Fitting a nanobody to a copper(I)-binding protein

The site considered here, on a copper(I)-binding protein, poses a problem of mixed chemistry. Rigid prolines and flexible methionines offer nonpolar surface, yet among them lie charged side chains and exposed backbone groups that are costly to separate from water. A binder must accommodate both kinds of surface at once.

The target sequence is: MKFRLSLPMLLMLLALPAVAHDYRQGILSIDHPWSRPTPPGTSMGVGYMAISNTGDTTVTLVGARSTRAAHVSIHESRTQDGVMRMERLSAGLEIPAGETVTLKPHGYHLMLEKLTRPLQEGESIPLTLEFEGADDIAVELKVESLDGPAMPAKDGDMQGGKEMDHSGQGMNHSGD

The starting nanobody is: EVQLVESGGGLVQAGGSLRLSCVASGIILENYDMAWYRQPPGNERDWVATIEKDGPTLADSVKGRFTVSRDNAKNTLYLQMNSLEPEDTATYYCWDYLHTIWGQGTLVTVSS

Structure prediction before any mutation:
Amino acid sequence: MKFRLSLPMLLMLLALPAVAHDYRQGILSIDHPWSRPTPPGTSMGVGYMAISNTGDTTVTLVGARSTRAAHVSIHESRTQDGVMRMERLSAGLEIPAGETVTLKPHGYHLMLEKLTRPLQEGESIPLTLEFEGADDIAVELKVESLDGPAMPAKDGDMQGGKEMDHSGQGMNHSGD
Amino acid sequence: EVQLVESGGGLVQAGGSLRLSCVASGIILENYDMAWYRQPPGNERDWVATIEKDGPTLADSVKGRFTVSRDNAKNTLYLQMNSLEPEDTATYYCWDYLHTIWGQGTLVTVSS
Repeated sequence: MKFRLSLPMLLMLLALPAVAHDYRQGILSIDHPWSRPTPPGTSMGVGYMAISNTGDTTVTLVGARSTRAAHVSIHESRTQDGVMRMERLSAGLEIPAGETVTLKPHGYHLMLEKLTRPLQEGESIPLTLEFEGADDIAVELKVESLDGPAMPAKDGDMQGGKEMDHSGQGMNHSGD
Repeated sequence: EVQLVESGGGLVQAGGSLRLSCVASGIILENYDMAWYRQPPGNERDWVATIEKDGPTLADSVKGRFTVSRDNAKNTLYLQMNSLEPEDTATYYCWDYLHTIWGQGTLVTVSS
């Protein structure tokens, strides 16, 4: 591994816009890949992240794979006539040039199907993202808390049971 | 929007039975794995049972006493609780982990 600090290519280090991306490869950046613990007895998990394309052509996420699941598929949740439904994106998920596409609850997401064992809080789950128009990217999904990234505490004898950060609803409203 | 509403809790003597309901709106329950959790007073939430499309899984502490089922026509998940013990006292929640949605819970108090 050769590092040269005084190259004129030091400006390329500025391009390191190392910017606070968790993963970067070529024109793609992946931020905050995460999942949720699964209840015992379930065989499916979820994956979320933000995918940014700094290039000048569209790149398509066409699949993913993990040693923790038999299959990983791409889905979208949409509300139609008051009912949320999940549909598989068989043609993949386009990441247009210059844009960021976020996979999040109630939106685009990955499904980890036929898990080898339940996902536990604190685990890191290996995941390789597969693209058309770019090379594969290996990431790790971090399995976060049971209630997700943000679950407001509640006074009294209830905790949870309410809106989550962005994804929560119920009598709750999604502001996001 | 997606909502889960639990009901059926109450005060019951040890050895008694209750049936809890979780009615969903904004999603079709049949399509998702669902779970029951409970939170004893002053403690963290504990997993109680899961139902996936092909059948239920129950925590060891409730096997043989609790049964999970659903009624797809009513979009409702059930937890049948028999042979209740004081240690079953808790607020019971149904949960859809995919949508990160909890109901408000329903309190079960089992007196000795």

Residues are numbered sequentially along each chain, without an antibody numbering scheme. All structures and binding effects described here are computed rather than measured, and they may be mistaken.

In the starting model, the binder's CDR1 lies along the target strand carrying V83 to M86. CDR2 and nearby framework residues meet the target loop around P39 and P40, while CDR3 reaches target R36, M44 and H106. Each mutant is made from the best design so far, called the current lead, and is compared with it.

1. Under T100D, the predicted affinity of the binder moves upward. In CDR3, the original threonine rests against target R36 and forms a hydrogen bond with it. Aspartate keeps the contact, makes a salt bridge to the arginine and also meets target P105 as the pose adjusts. Pairing a carboxylate with the positive guanidinium group is a plausible source of the gain. This mutant becomes the current lead.

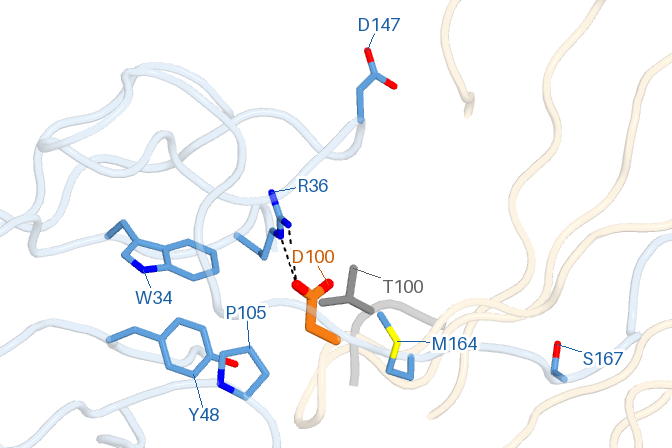
The T100D swap, with the old side chain in gray, the new one in orange, and target residues including R36 and P105 in blue. Each close-up shows one of several predicted models, with close polar atoms joined by dashes; the description keeps to bonds found in a majority of the models.

2. The W95F mutant is expected to bind about as well as the current lead. At the base of CDR3, tryptophan lies against target R36, P39 and L146. The smaller phenylalanine gives up the arginine but still covers the proline and leucine, and binder L98 gains a contact with target M86. A single aromatic ring appears sufficient for this nonpolar patch. The lead keeps W95.

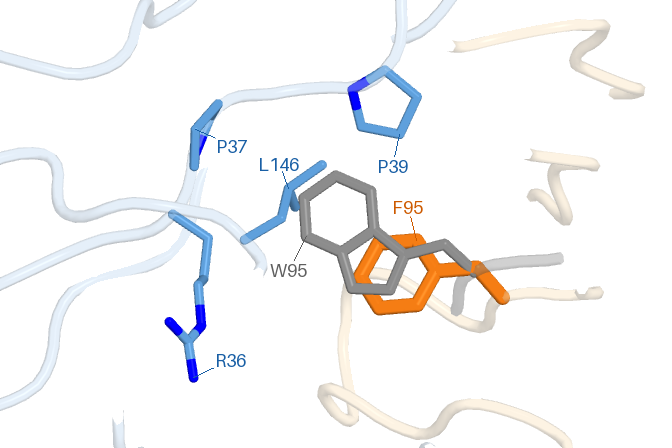
The W95F swap beside target R36, P37, P39 and L146.

3. As a variant of the current lead, I28Q is predicted to be an equally effective binder. The CDR1 isoleucine makes a hydrophobic contact with target V83, which the polar glutamine only grazes. Elsewhere, binder Y32 meets target M86 and binder H99 forms a hydrogen bond with target S77. Either the valine contact is worth little or these additions offset its loss. The swap is not retained.

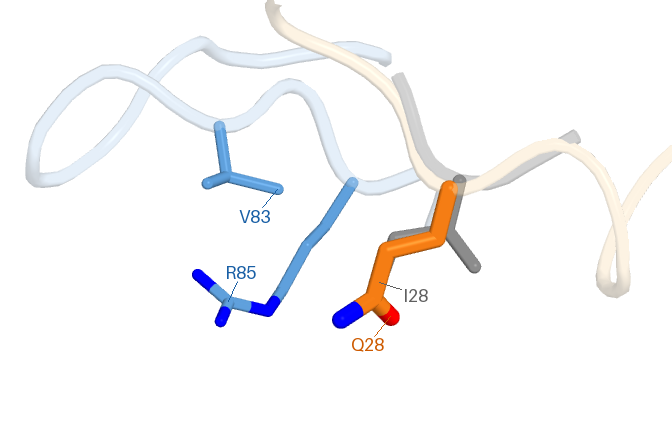
The I28Q swap near target V83 and R85.

4. The swap H99N is made in CDR3, and the computed outcome for binding is no appreciable change. Histidine touches target M84 and M86 and has a backbone hydrogen bond to target H106. With asparagine the pose moves and the M86 contact disappears, but the other interactions survive, and binder I27 now meets target M84. A bond made through the backbone need not depend on the side chain, which may explain the tolerance. H99 stays.

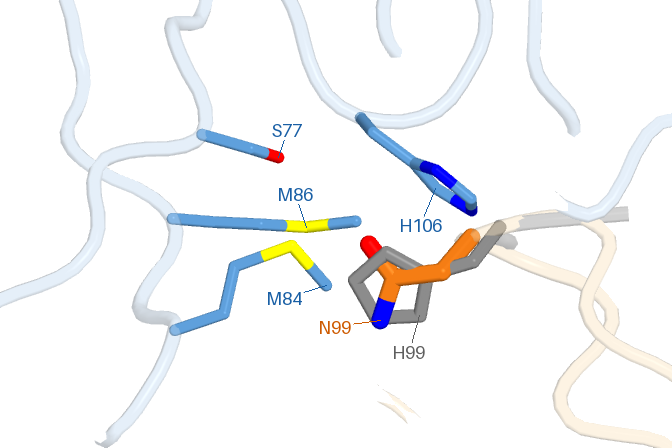
The H99N swap among target S77, M84, M86 and H106.

5. Under the combined swaps L29F, D33P and Y97H, the modelled affinity rises. In CDR1, neither residue at position 29 has a lasting contact with the target, while proline at 33 replaces a hydrogen bond to target T42 with packing. In CDR3, histidine at 97 preserves the tyrosine's hydrogen bond to the backbone of target M44 and its contacts with target P39 and T42, but lies against T38 in place of M44. The binder also settles differently, bringing its Y32 to target M86 and its E52 to target T42. This comparison alone cannot divide the credit, and all three swaps enter the current lead.

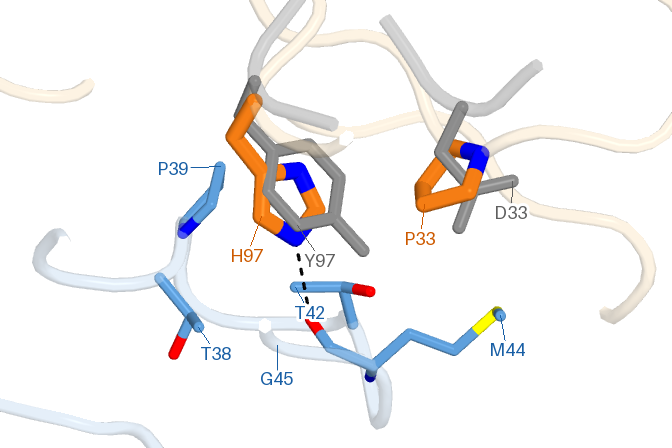
The Y97H and D33P swaps with target T38, P39, T42 and M44.

6. The L98F mutant is predicted to bind less avidly than the current lead. Both leucine and phenylalanine at this CDR3 position contact target M44 and M111, so the ring acquires no new partner. Around it, binder H97 gains target G45 but loses T42, and binder E52 loses both its packing and its hydrogen bond with that threonine. The bulkier side chain may disturb the fit of its neighbors. The lead retains L98.

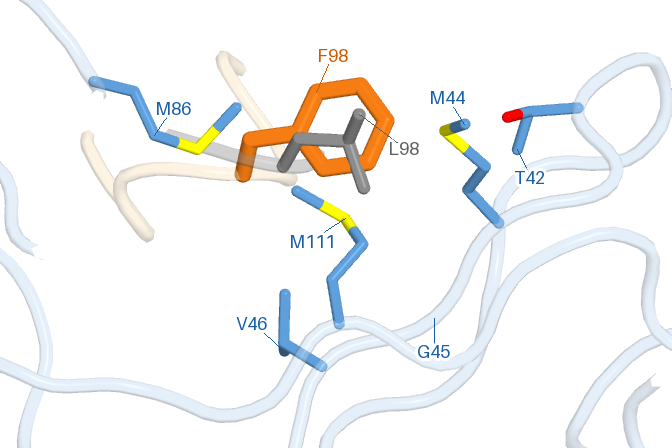
The L98F swap with target residues including T42, M44 and M111.

7. As a variant of the current lead, Y32L is a stronger binder in the prediction. The CDR1 tyrosine leans on target M86, whereas leucine has no persistent target partner. Binder I28 gains a contact with target R85, but binder P33 and L98 lose their packing against target T42 and M111, respectively, and binder E52 loses its hydrogen bond to T42. These contacts do not readily explain the gain, although an effect on loop shape is possible. L32 is carried forward.

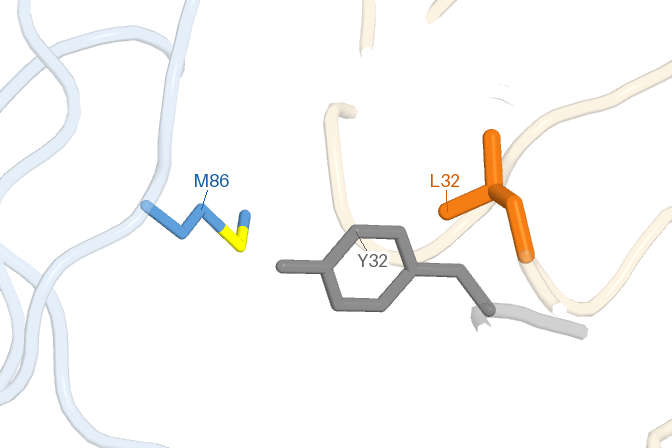
The Y32L swap and target M86.

8. With the swap I101V, the expected outcome for binding is essentially no change. Isoleucine at the end of CDR3 sits against target H106, and valine, one carbon shorter, scarcely reaches it. Close packing at this spot therefore seems to contribute little. The current lead keeps I101.

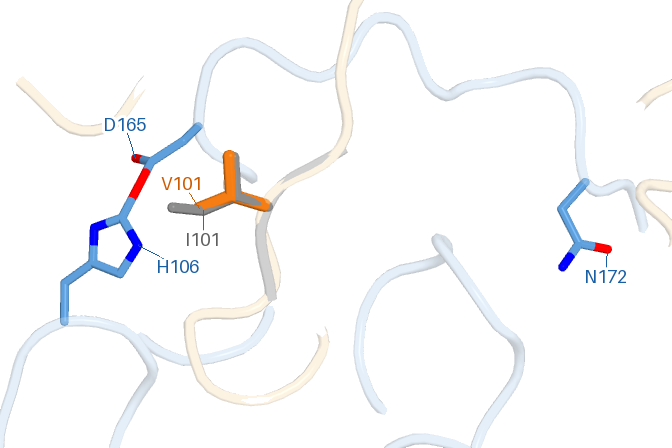
The I101V swap with target H106, D165 and N172.

9. Under P33N, the computed affinity moves downward. By now this CDR1 proline only brushes target T42 and M44, and asparagine merely brushes M44, so little direct contact is at stake. However, the pose changes and binder H97 parts from target T38. Because proline restricts the backbone, it may serve by holding CDR1 in a shape that supports the neighboring CDR3. P33 is kept.

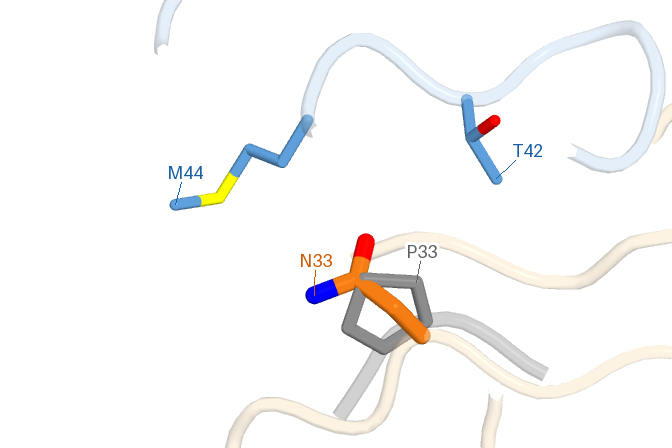
The P33N swap near target T42 and M44.

10. The I28Y mutant is predicted to match the current lead in binding. Isoleucine at this CDR1 position now contacts target V83 and R85. Tyrosine keeps R85, loses V83 and forms a main-chain hydrogen bond with the backbone of target M84, while binder L98 reaches target M86 in the altered pose. The exchange appears to be roughly even, and I28 remains.

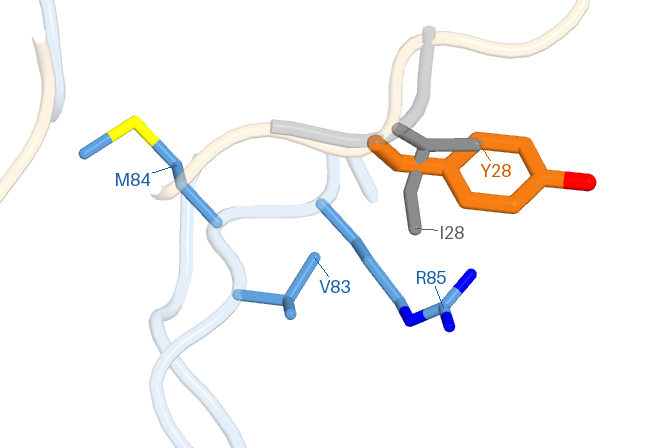
The I28Y swap alongside target V83, M84 and R85.

11. As a variant of the current lead, G26Y is modelled as a weaker binder. The CDR1 glycine pairs with target M84 through a hydrogen bond between the two backbones. Tyrosine substitutes packing against M84, and binder I28 leaves target V83 and R85. New interactions of binder I27 with target V83 and binder E52 with target T42 evidently do not compensate. Glycine, lacking a side chain, probably permits the close approach or backbone angles that the pairing needs. The swap is discarded.

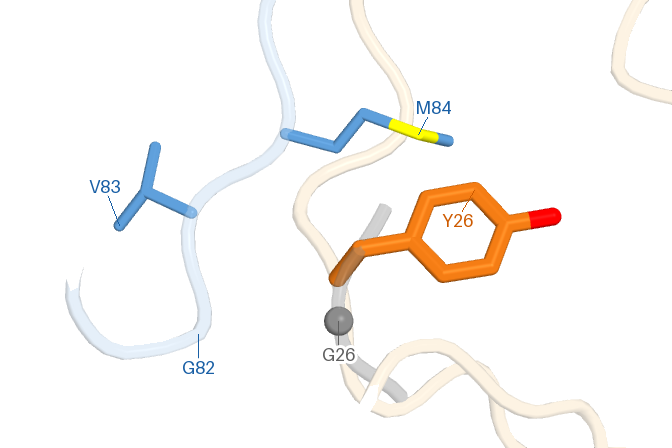
The G26Y swap beside target G82, V83 and M84.

12. The swap E52T is made in CDR2, and predicted binding is much the same. Glutamate lies against target T42 and forms hydrogen bonds with target S43, including its backbone. The shorter threonine keeps only the T42 contact as the binder repositions. Hydrogen bonds at a protein surface compete with water, so those to S43 may bring little net benefit. E52 stays in the lead.

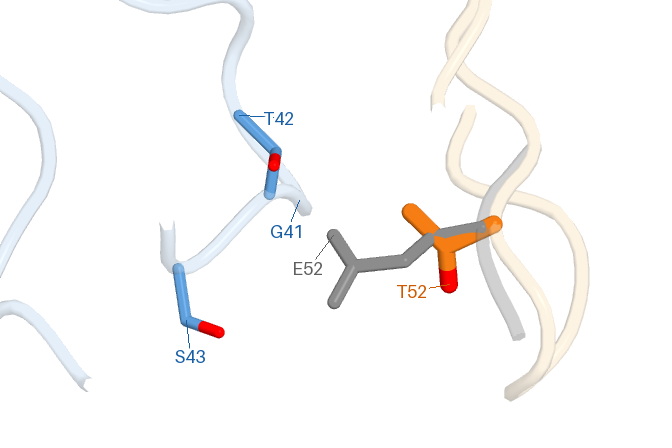
The E52T swap next to target G41, T42 and S43.

13. Under G26S, I27K and I101R together, the expected affinity falls. In CDR1, serine at 26 loses the backbone hydrogen bond to target M84, while lysine at 27 makes fuller contact with target V83 than isoleucine does. In CDR3, arginine at 101 still meets target H106. As the pose moves, binder I28 leaves target V83 and R85, binder H99 trades target M86 for a hydrogen bond to S77, and binder L98 regains target M111. The lost backbone bond recalls G26Y and is a reasonable suspect, but no swap is isolated here. None is kept.

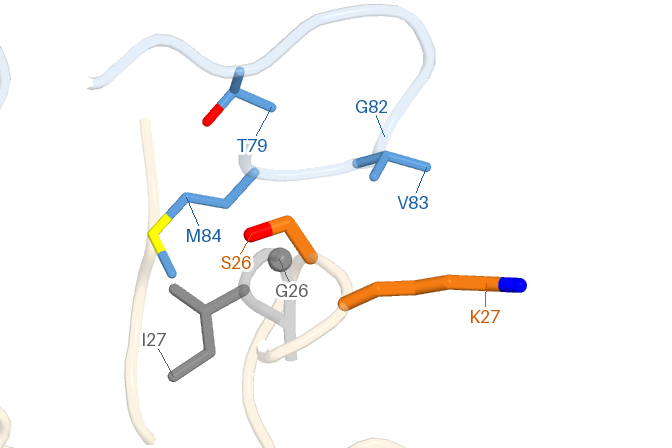
The G26S and I27K swaps with target T79, G82, V83 and M84.

14. The I28L mutant is expected to bind about as avidly as the current lead. Moving the branch point of this CDR1 side chain removes its packing against target V83 and R85, while its backbone gains a hydrogen bond to that of target M84. As with glutamine and tyrosine, the particular contacts of isoleucine seem replaceable. The lead is unchanged.

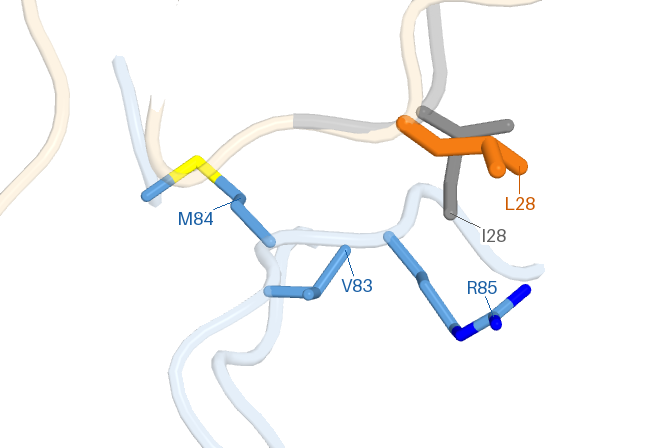
The I28L swap with target V83, M84 and R85.

15. As a variant of the current lead, the reversion H97Y is predicted to be a weaker binder. Histidine fits against target T38, P39 and T42 and bonds to the backbone of target M44. Tyrosine keeps P39 and T42 but loses T38 and the hydrogen bond, in a changed pose where binder L98 touches target M111. Tyrosine does make that bond in earlier designs, so the smaller histidine probably just fits the present arrangement of CDR3 better. This isolates one swap from mutant 5 and supports keeping H97 in this background.

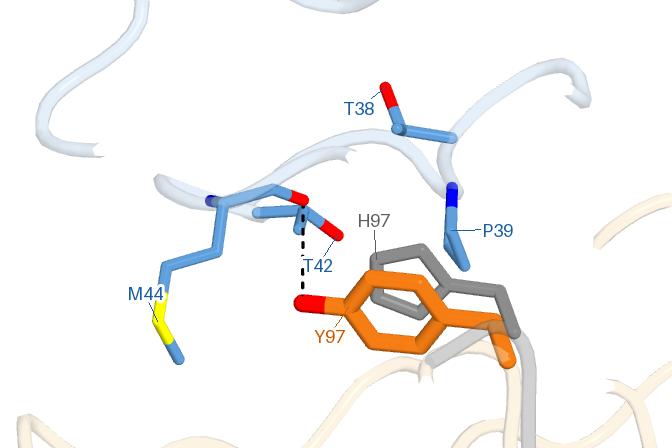
The H97Y swap against target T38, P39, T42 and M44.

16. The swaps A35G, H97I and L98F are made together, and the computed outcome for binding is a large decline. Glycine at 35 removes a CDR1 contact with target P39. In CDR3, isoleucine at 97 retains only P39, losing target T38, T42 and the hydrogen bond to M44. Phenylalanine at 98 leaves target M44 for V46, M86, H109 and M111. The binder is displaced, with its framework Y37 losing target P39 and L146 and its W95 losing target R36. New hydrophobic contacts apparently cannot repay a loosened hold on the proline-rich loop, though the share of each swap is unknown. All three are dropped.

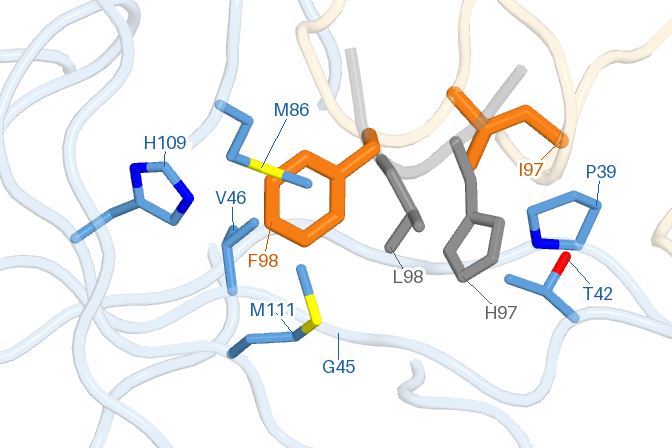
The L98F and H97I swaps with target residues including P39, V46, M86, H109 and M111.

17. Under I28M, the predicted affinity holds about level. Methionine preserves the CDR1 contacts with target V83 and R85 and adds a hydrogen bond between its backbone and that of target M84. An extra interaction in a model thus need not bring a gain, perhaps because ordering a flexible side chain has its own cost. The lead keeps I28.

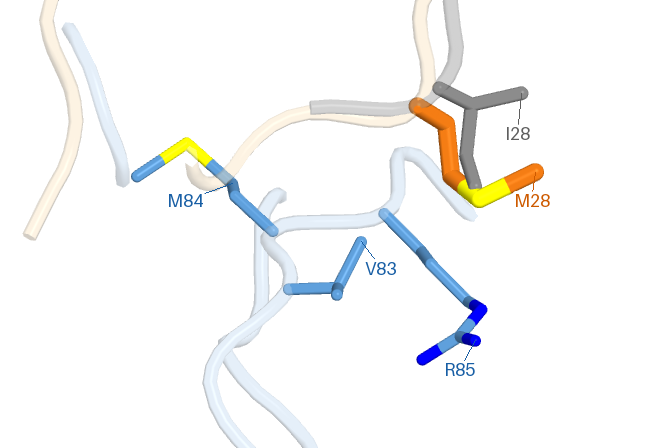
The I28M swap near target V83, M84 and R85.

The best design overall is mutant 7, which carries L29F, Y32L, D33P, Y97H and T100D. It is predicted to bind far better than the starting nanobody, and its interface is modelled with confidence.

Its sequence is: EVQLVESGGGLVQAGGSLRLSCVASGIIFENLPMAWYRQPPGNERDWVATIEKDGPTLADSVKGRFTVSRDNAKNTLYLQMNSLEPEDTATYYCWDHLHDIWGQGTLVTVSS

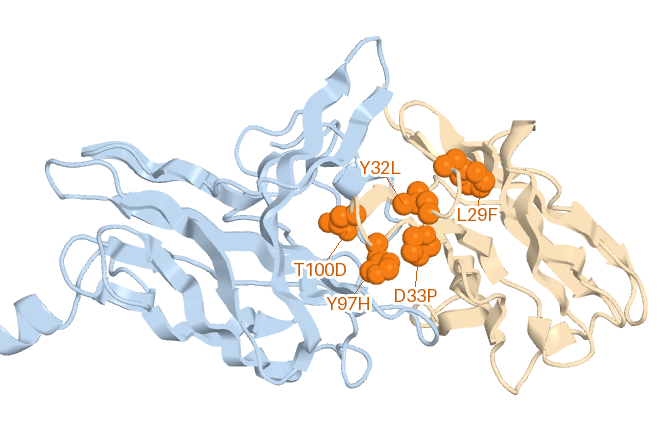
The final complex, with the target in pale blue, the binder in pale orange, and side chains that differ from the start as orange spheres.

For this target, the predictions favor a binder that closely surrounds the loop from R36 to S43. Binder A35, Y37, W47 and W95 cover target P39 and P40, while binder Y37, W95 and W102 cover target L146. Either tryptophan or phenylalanine serves at 95. The preferred polar partners are an aspartate at binder position 100, facing target R36, and a histidine at 97, reaching the backbone of target M44. Along the target's V83 to M86 strand, glycine is favored at binder position 26, where it pairs with the backbone of target M84. Leucine at 32 and proline at 33 are also preferred, over tyrosine and asparagine respectively, despite having little direct contact.

Binder position 28 accepts polar, aliphatic and aromatic side chains, and positions 52, 99 and 101 each tolerate the smaller residue tried. The predictions argue against large aromatic side chains at binder positions 26, 97 and 98, and against adding hydrophobic contact at the expense of hydrogen bonds to the target backbone or the fit around target P39.